# Mutating a minibinder against a MliC family protein

An arginine on a protein surface is an awkward thing to grip. Its charged tip wants water or an acidic partner, while its long stem is better covered by something greasy. The site here, on a MliC family protein from Burkholderiales, mixes arginine-bearing loops with strands that carry aromatic, aliphatic and polar side chains, so a binder has to suit several kinds of chemistry at close quarters.

Target sequence: MRRPGRAGAAGACAHSGPAATAPERVVRYACDRGETLEVRYRSHPDVAVLSYHGQRFELPIQPSGSGFAYGDGRHNLRGKGDALTLEVGRMVPLQCTAQP

Starting design, a helical minibinder of 92 residues: MRAVERFLEELAEELRRRGVSEEERRAELRELREALEEEGEEEAERFVREIYRELGGRGAEALFYDPRLAFRLIDRAPSEELRKVLWAIFAQ

Co-folded model of the target and the binder:
Amino acid sequence: MRRPGRAGAAGACAHSGPAATAPERVVRYACDRGETLEVRYRSHPDVAVLSYHGQRFELPIQPSGSGFAYGDGRHNLRGKGDALTLEVGRMVPLQCTAQP
Amino acid sequence: MRAVERFLEELAEELRRRGVSEEERRAELRELREALEEEGEEEAERFVREIYRELGGRGAEALFYDPRLAFRLIDRAPSEELRKVLWAIFAQ
Repeated sequence: MRRPGRAGAAGACAHSGPAATAPERVVRYACDRGETLEVRYRSHPDVAVLSYHGQRFELPIQPSGSGFAYGDGRHNLRGKGDALTLEVGRMVPLQCTAQP
Repeated sequence: MRAVERFLEELAEELRRRGVSEEERRAELRELREALEEEGEEEAERFVREIYRELGGRGAEALFYDPRLAFRLIDRAPSEELRKVLWAIFAQ
């Protein structure tokens, strides 16, 4: 069965978001346009949860060639390392960097 | 309905710039116009003029760059129909 993420090995898997050693990992991001985000990365099921300007998003993990991806097609989180892009519908994507 | 017409025209142009098809733009803007018209002329104008006041001289296209205002607009819509149409335009 295919797993979420890709690790570069044969049979490709989706990469999970930043470290999932605990049931939930919380990462804060500093973003462009003066924005900040807090994303909760959960396991079983693999989802990313965030609130953005009063709207709550629960985004399931998606296959990714490099880095990690969560989304439902209209709302997406995509990232690699410390970098994250949030896409909400037709709004201009938000570019973010994980804070220490 | 002077502010309403300006709002519709500015959204139409930005949706075009973002690659939304003519068919989709026409359908969504018709739904938005109809939802605004159901509020009554004076109420629709008041709602849209408040949006422009918060935009501070910017056109409606700025809502695509300002999620705080866009989501507040959606959340404060005076009817469920208007709220759904605005959500579809910005967040779907």

Every structure here is a model, and every effect on binding is a computed judgment of the predicted interface, with nothing measured. A script chose the mutations, and each step was made on, and compared with, the best design so far.

In the starting model, the binder surrounded the target's R90. Binder residues L15, V20 and F64 lay against it, E24 and E28 formed salt bridges to it, and R18 and the backbone of positions 88 to 90 added hydrogen bonds. Nearby, the binder's P67 and F71 rested on a patch that included the target's Y52, H53 and M91.

## Step 1: F to A at position 71

The binder's F71, in helix 5, became alanine, and the predicted effect was strongly negative. The phenylalanine ring had lain against the target's Y52, H53, Q55 and M91, and without it the binder could not be placed with confidence. A methyl group probably leaves most of that broad patch uncovered. The starting design stayed.

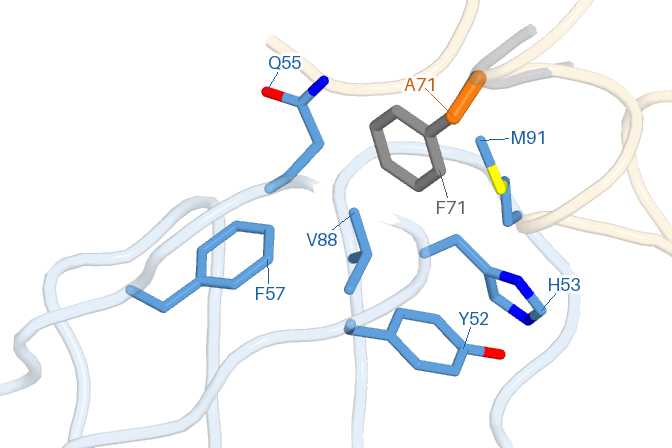
F to A at position 71, overlaid on the earlier pose near target Y52, H53, Q55 and M91, with the old side chain gray, the new one orange and target residues blue. These views use one predicted model apiece and draw its polar contacts as dashes; the text follows the consensus of the predictions, so the two can differ.

## Step 2: E to P at position 24, A to R at position 70

These mutations had a strongly negative predicted effect and were dropped. E24 in helix 2 had formed a salt bridge with the target's R90, and A70 in helix 5 had grazed its M91. No reliable pose emerged for the variant. Proline removes the charge and can disrupt a helix, while arginine brings bulk and charge next to a methionine, so either could have been responsible.

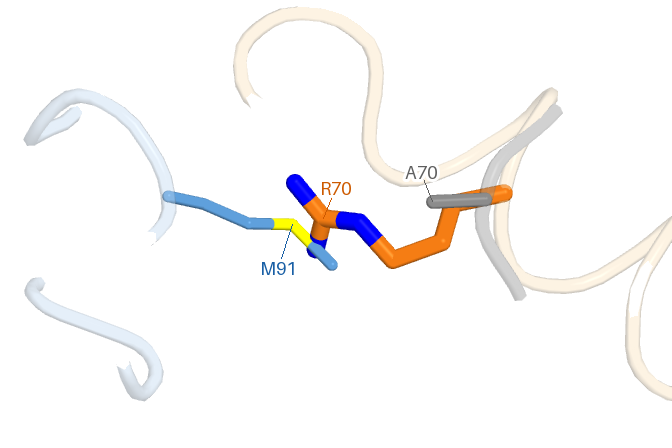
A to R at position 70, overlaid on the earlier pose beside target M91.

## Step 3: L to Q at position 15, R to G at position 18

The predicted effect of this pair in helix 1 was strongly negative, and it was discarded. L15 had touched the target's R90, and R18 had hydrogen-bonded to that residue's backbone. The variant's placement was uncertain. Glutamine makes a greasy position polar, and glycine removes a donor and loosens a helix, but their shares could not be separated.

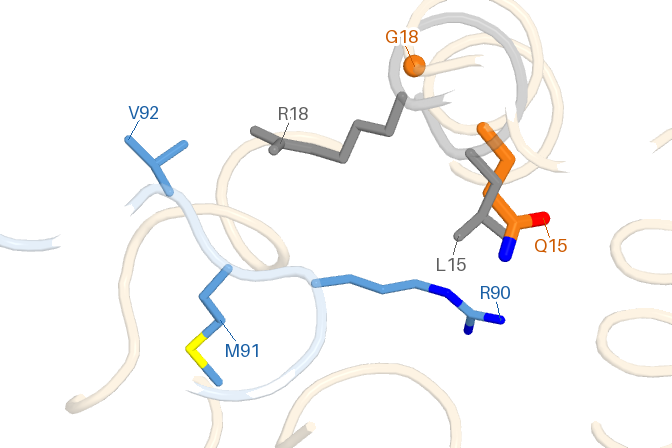
L to Q at position 15 and R to G at position 18, overlaid on the earlier pose near target R90, M91 and V92.

## Step 4: E to V at position 39, P to L at position 67

Together these gave a negative predicted effect, and neither was kept. Position 39 in helix 2 had no lasting contact with the target either way. In helix 5, P67 had touched the target's Y52, H53 and M91, and leucine traded H53 for V88.

Elsewhere, the binder's Y65 gained a backbone hydrogen bond to target R33 and its F90 reached M91. However, its F71 lost H53, Q55 and M91, and its D66 came close to the similarly charged target E35. The larger leucine may have pushed the neighboring ring off its patch.

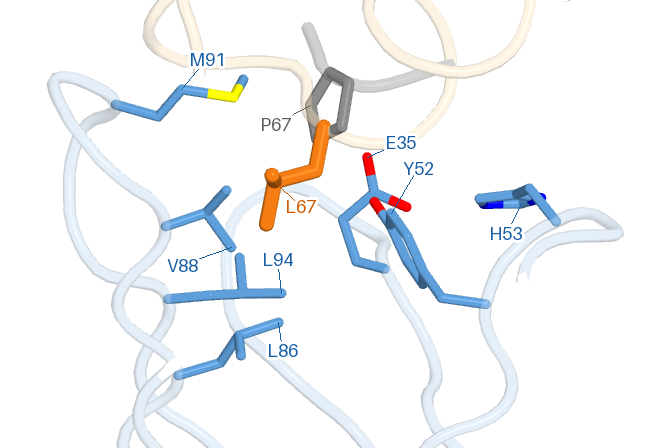
P to L at position 67, with target E35, Y52, H53, V88 and M91.

## Step 5: R to L at position 72, A to V at position 91

The predicted effect was positive, and this variant became the best design so far. Position 72 in helix 5 made no consistent target contact as either residue. In helix 6, A91 had made a backbone hydrogen bond to the target's H75, whereas valine brushed H75, V88 and G89. The binder's Y65 gained a backbone hydrogen bond to target R33, and its P67 exchanged H53 for E35.

Valine may have begun to fill a partly hydrophobic space, but its contacts were faint and neither mutation was tested alone.

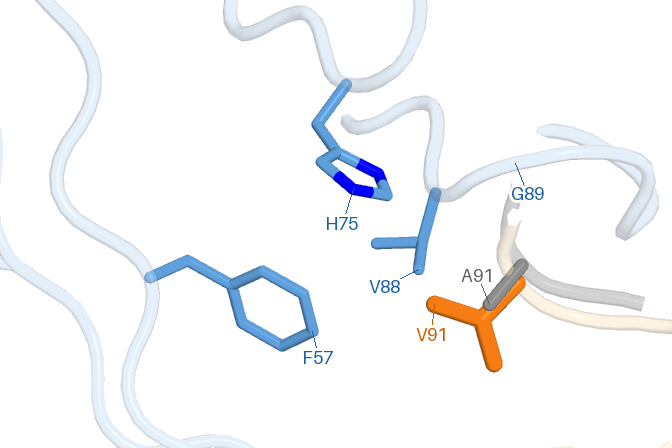
A to V at position 91, with target F57, H75, V88 and G89.

## Step 6: Y to R at position 65, V to S at position 91

This pair was set aside after a strongly negative predicted effect. Y65 in helix 4 had touched the target's V92 and bonded to R33 through its backbone, while V91 had lightly met H75, V88 and G89. The variant had no dependable pose. Arginine might be repelled by target R33, and serine offers little to a nonpolar neighbor such as V88, though both explanations are inferences.

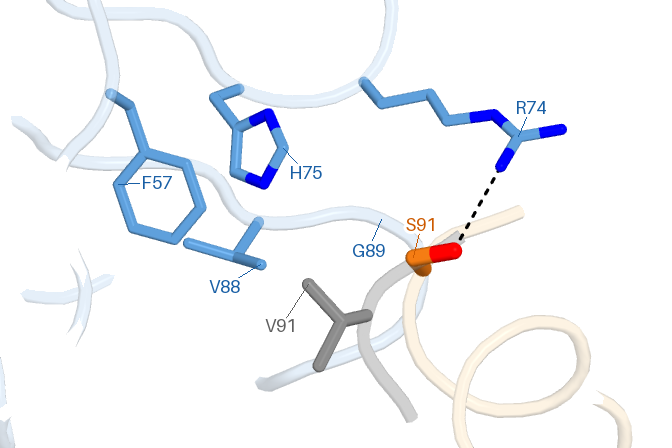
V to S at position 91, with target F57, R74, H75, V88 and G89.

## Step 7: V to W at position 20, Y to G at position 65

The predicted effect was strongly negative, so the step 5 design remained. V20, in the loop after helix 1, had lain against the target's R90, and Y65 had engaged R33 and V92. Neither replacement held a stable contact, and the binder shifted. Its D75 met target H53 and its W87 met Y52, while L15 and R18 let go of R90 and R18 also left V92. With both mutations present, the cause of the shift was unclear.

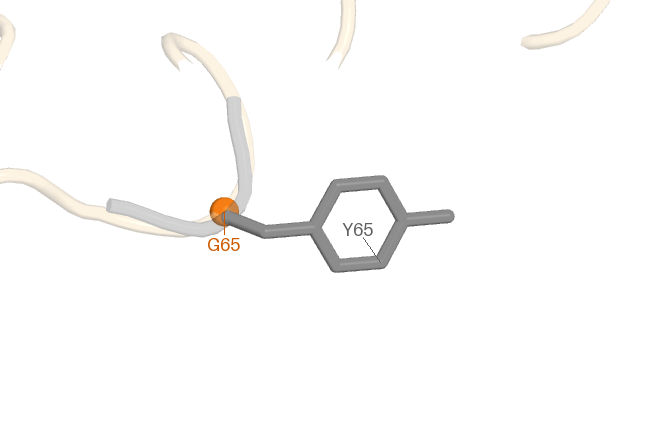
Y to G at position 65, with the old binder overlaid on the new pose and no target residue near enough to draw.

## Step 8: V to W at position 20

On its own, tryptophan had a strongly negative predicted effect and was not kept. It touched the target's R90 as valine had, but the binder's L15 lost that contact, E24 lost its salt bridge, and R18 came away from target V92. The large indole probably crowded the space around the arginine. This mutation could by itself account for the previous step's outcome.

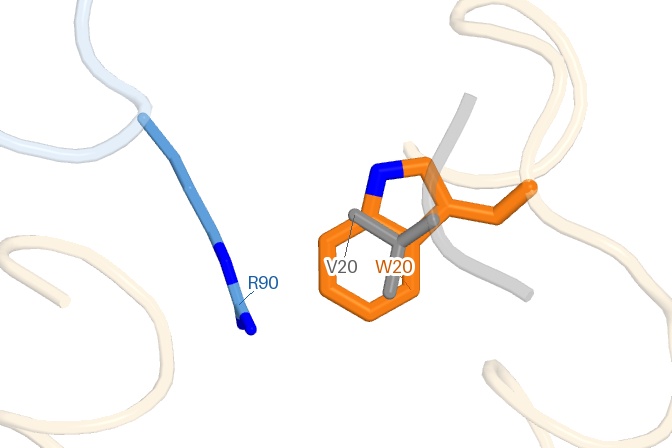
V to W at position 20, beside target R90.

## Step 9: F to L at position 71, Q to L at position 92

These leucines produced a strongly negative predicted effect, and both were dropped. F71 had covered the target's Y52, H53, Q55 and M91, while the terminal Q92 had only skimmed R74, G89 and R90. The variant could not be positioned reliably. Losing the ring seemed the likelier cause, given step 1, although this pair could not establish that.

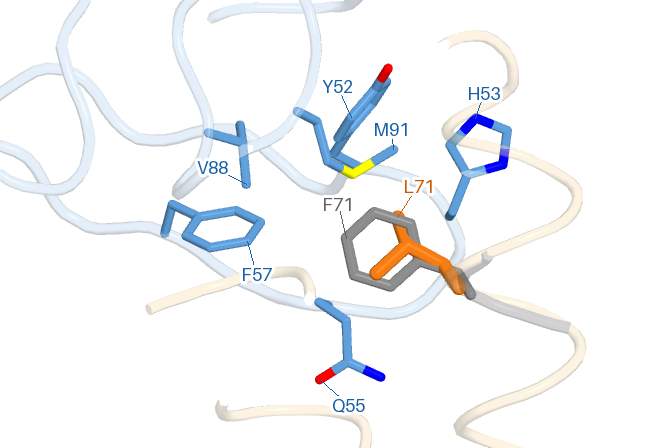
F to L at position 71, overlaid on the earlier pose near target Y52, H53, Q55 and M91.

## Step 10: D to L at position 66

Here the predicted effect was positive, making this the best design so far. D66, in the loop between helices 4 and 5, had sat near the target's E35, placing negative charges side by side. Leucine removed that pairing and made only glancing contact with target R33. The gain therefore probably came more from relieving repulsion than from new packing.

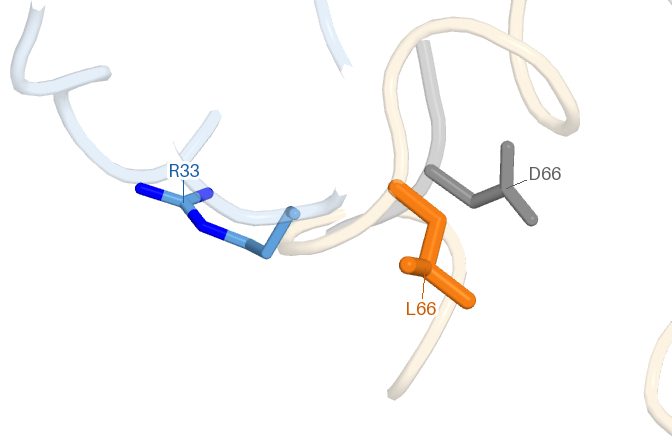
D to L at position 66, beside target R33.

## Step 11: L to K at position 15

Lysine had a strongly negative predicted effect, and leucine stayed. L15 had rested against the target's R90, and the variant gave no trustworthy pose. A positive charge here could repel the arginine, compete for the binder's nearby glutamates, or unsettle the packing of helix 1.

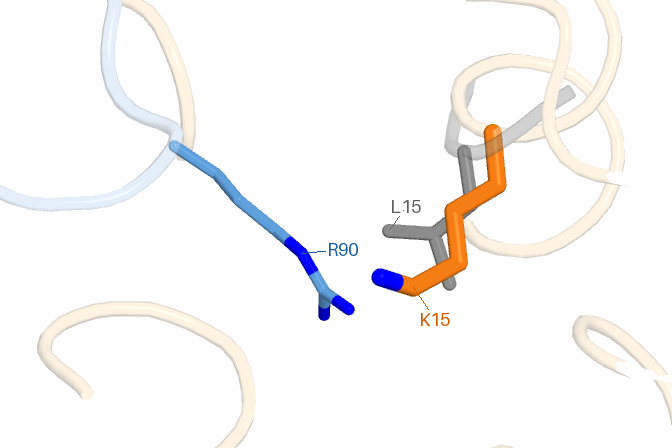
L to K at position 15, overlaid on the earlier pose beside target R90.

## Step 12: R to Y at position 18, P to Q at position 67

The predicted effect was strongly negative, and the pair was discarded. R18 had bonded to the backbone of target R90 and touched V92, while P67 had sat against E35, Y52 and M91. The variant's binding position was unresolved. Tyrosine cannot reproduce arginine's flexible, charged reach, and glutamine lacks proline's compact rigidity, so either loss might have mattered.

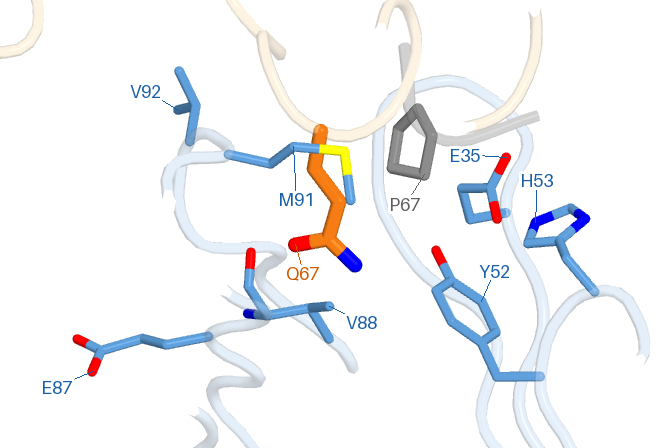
P to Q at position 67, overlaid on the earlier pose near target E35, Y52, H53 and M91.

## Step 13: V to W at position 20

Tried again, now with L66 present, this mutation had a negative predicted effect and was dropped. Tryptophan still took over valine's contact with target R90, but that arginine lost its contact with the binder's L15, its salt bridge to E24 and its hydrogen bond to the I89 backbone. The penalty was milder than in step 8, though it again suggested crowding.

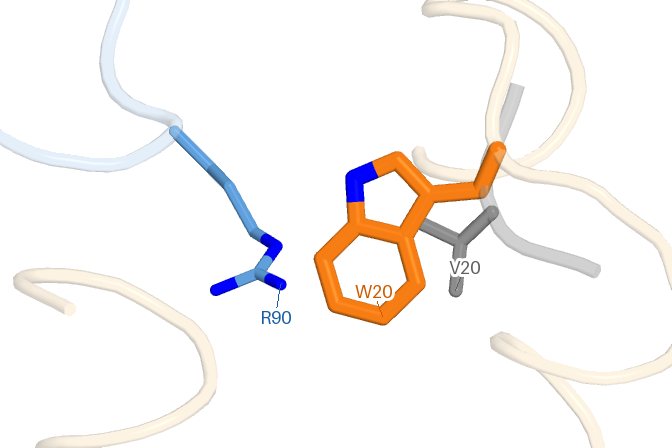
V to W at position 20, next to target R90.

## Step 14: R to H at position 18, F to R at position 71

A strongly negative predicted effect ruled out this pair. Histidine preserved the hydrogen bond to the backbone of target R90 and lay against that residue, though it no longer reached V92. Arginine at 71 merely brushed H53 and Q55, giving up phenylalanine's contacts with Y52 and M91. The binder's W87 also lost target Q55, while its F90 gained M91. The contacts pointed mainly to the missing ring, without clearing the histidine.

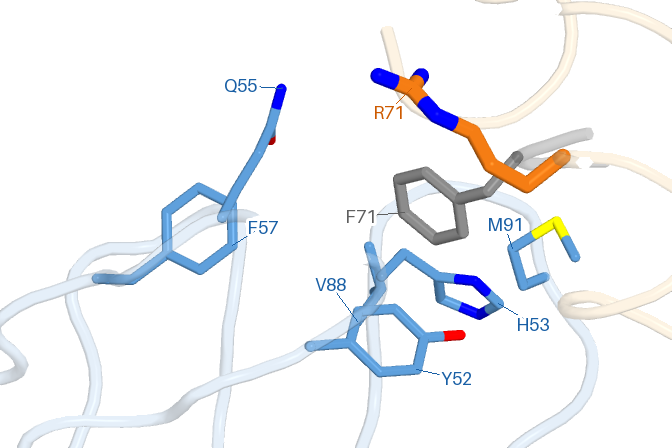
F to R at position 71, with target Y52, H53, Q55 and M91.

## Step 15: P to L at position 67

Alone, this mutation had a strongly negative predicted effect, so proline was retained. P67 had fitted against the target's E35, Y52 and M91, and the leucine variant had no convincing pose. Together with steps 4 and 12, this suggested that proline's small size or its rigid backbone suits this part of helix 5.

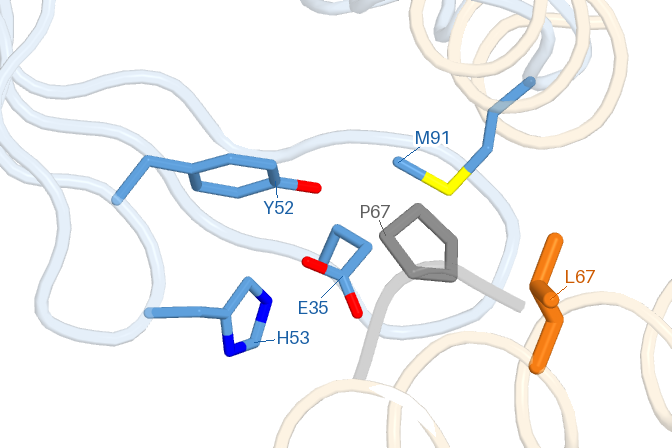
P to L at position 67, overlaid on the earlier pose near target E35, Y52, H53 and M91.

## Step 16: L to V at position 15, E to Y at position 28

The predicted effect was about neutral, and the step 10 design stayed. The shorter valine lost leucine's contact with target R90. In helix 2, tyrosine replaced E28's salt bridge with a hydrogen bond and packing against the same arginine. An aromatic ring can sit favorably against a guanidinium group, so this may have offset the losses, or both mutations may simply have been tolerated.

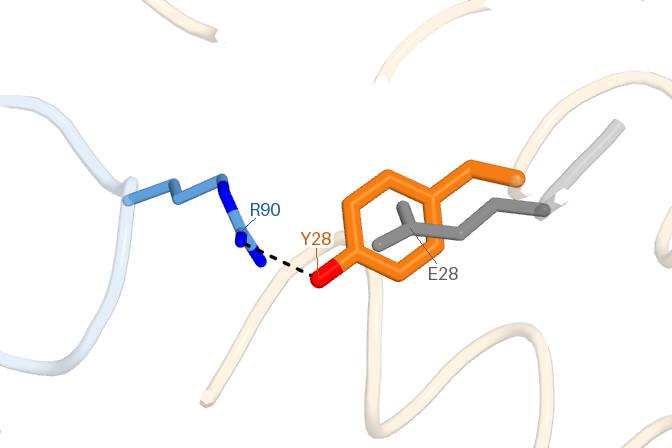
E to Y at position 28, beside target R90.

## Step 17: V to L at position 20

Leucine was roughly neutral in its predicted effect and was not adopted. It touched target R90 as valine had, while the binder's L15 contact and E24 salt bridge to that arginine disappeared. Tryptophan had caused those same losses, so they cannot alone explain its penalty. Its greater bulk and the further contacts it disturbed probably mattered too.

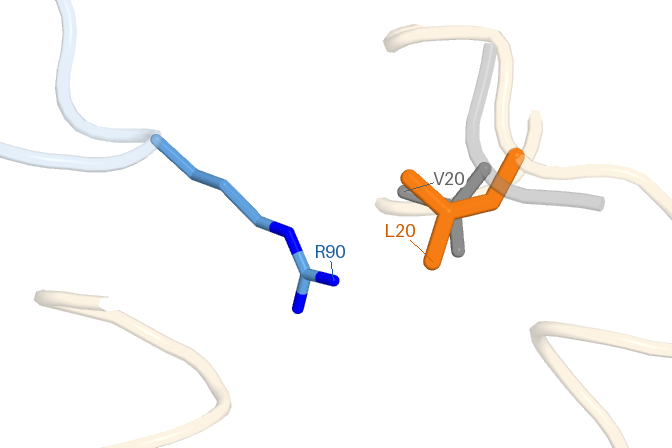
V to L at position 20, beside target R90.

## Step 18: F to L at position 71

The predicted effect of this single mutation was strongly negative, and phenylalanine stayed. Where F71 had spanned the target's Y52, H53, Q55 and M91, leucine left the binder without a credible pose. Hydrophobicity alone was apparently insufficient, which suggests that the patch needs the ring's breadth and flat shape.

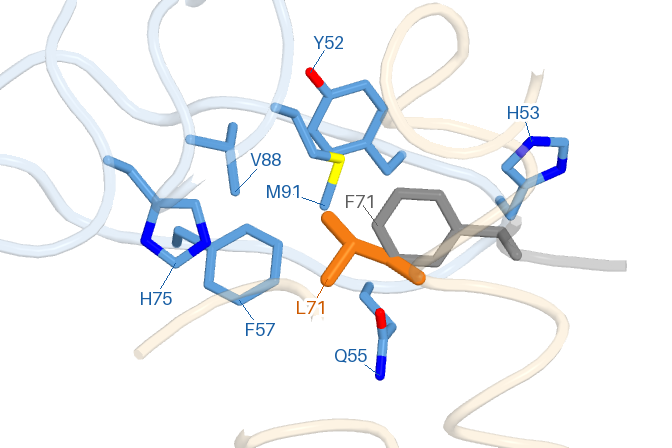
F to L at position 71, with target Y52, H53, Q55, F57 and M91.

## Step 19: Y to G at position 65, V to I at position 91

This pair had a positive predicted effect and was kept. Glycine gave up tyrosine's packing against target R33 and V92 but retained the backbone hydrogen bond to R33, which needs no side chain. Where valine had made only light contacts, isoleucine settled against target F57, V88 and M91 and formed a backbone-to-backbone hydrogen bond with G89.

The binder's A70 and F90 also gained target M91, and its W87 gained F57, while its P67 lost Y52 and its F71 lost M91. Fuller hydrophobic packing at 91 is a plausible explanation, but the mutations came together and the credit cannot be divided.

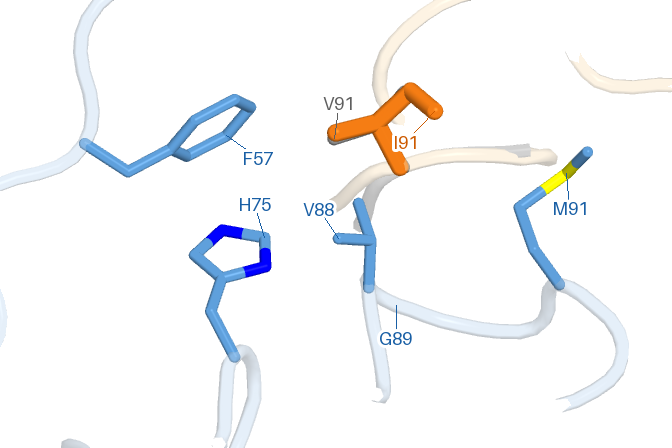
V to I at position 91, with target F57, H75, V88, G89 and M91.

## The final design

The step 19 variant was the best overall. Relative to the start, it carried Y to G at position 65, D to L at position 66, R to L at position 72 and A to I at position 91. Their combined predicted effect was strongly positive, and the interface was modelled with confidence.

Final sequence: MRAVERFLEELAEELRRRGVSEEERRAELRELREALEEEGEEEAERFVREIYRELGGRGAEALFGLPRLAFLLIDRAPSEELRKVLWAIFIQ

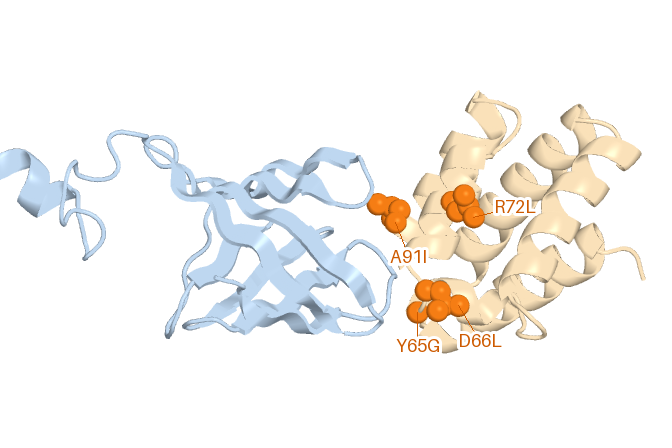
The whole final complex, with the target pale blue, the binder pale orange and side chains that differ from the start as orange spheres.

## What this target wants from a binder

The predictions favored enclosing the target's R90, with nonpolar binder residues at 15, 20 and 64, glutamates at 24 and 28, and a hydrogen bond from R18. Backbone bonds from binder positions 64, 65 and 88 to 92 held that loop and its surroundings. There was some latitude: leucine at 20 was about neutral, as was valine at 15 paired with tyrosine at 28.

Beside the loop, the models favored an aromatic ring at binder position 71 against target Y52, H53 and Q55, a compact proline at 67, and an uncharged residue such as leucine at 66. The best design also placed W87 against target Q55 and F57, and isoleucine at 91 against F57, V88 and M91, although the support for isoleucine came from paired mutations.

The predictions argued against lysine at binder position 15, tryptophan at 20, a longer side chain at 67, a non-aromatic residue at 71, and an acid at 66 next to the target's E35.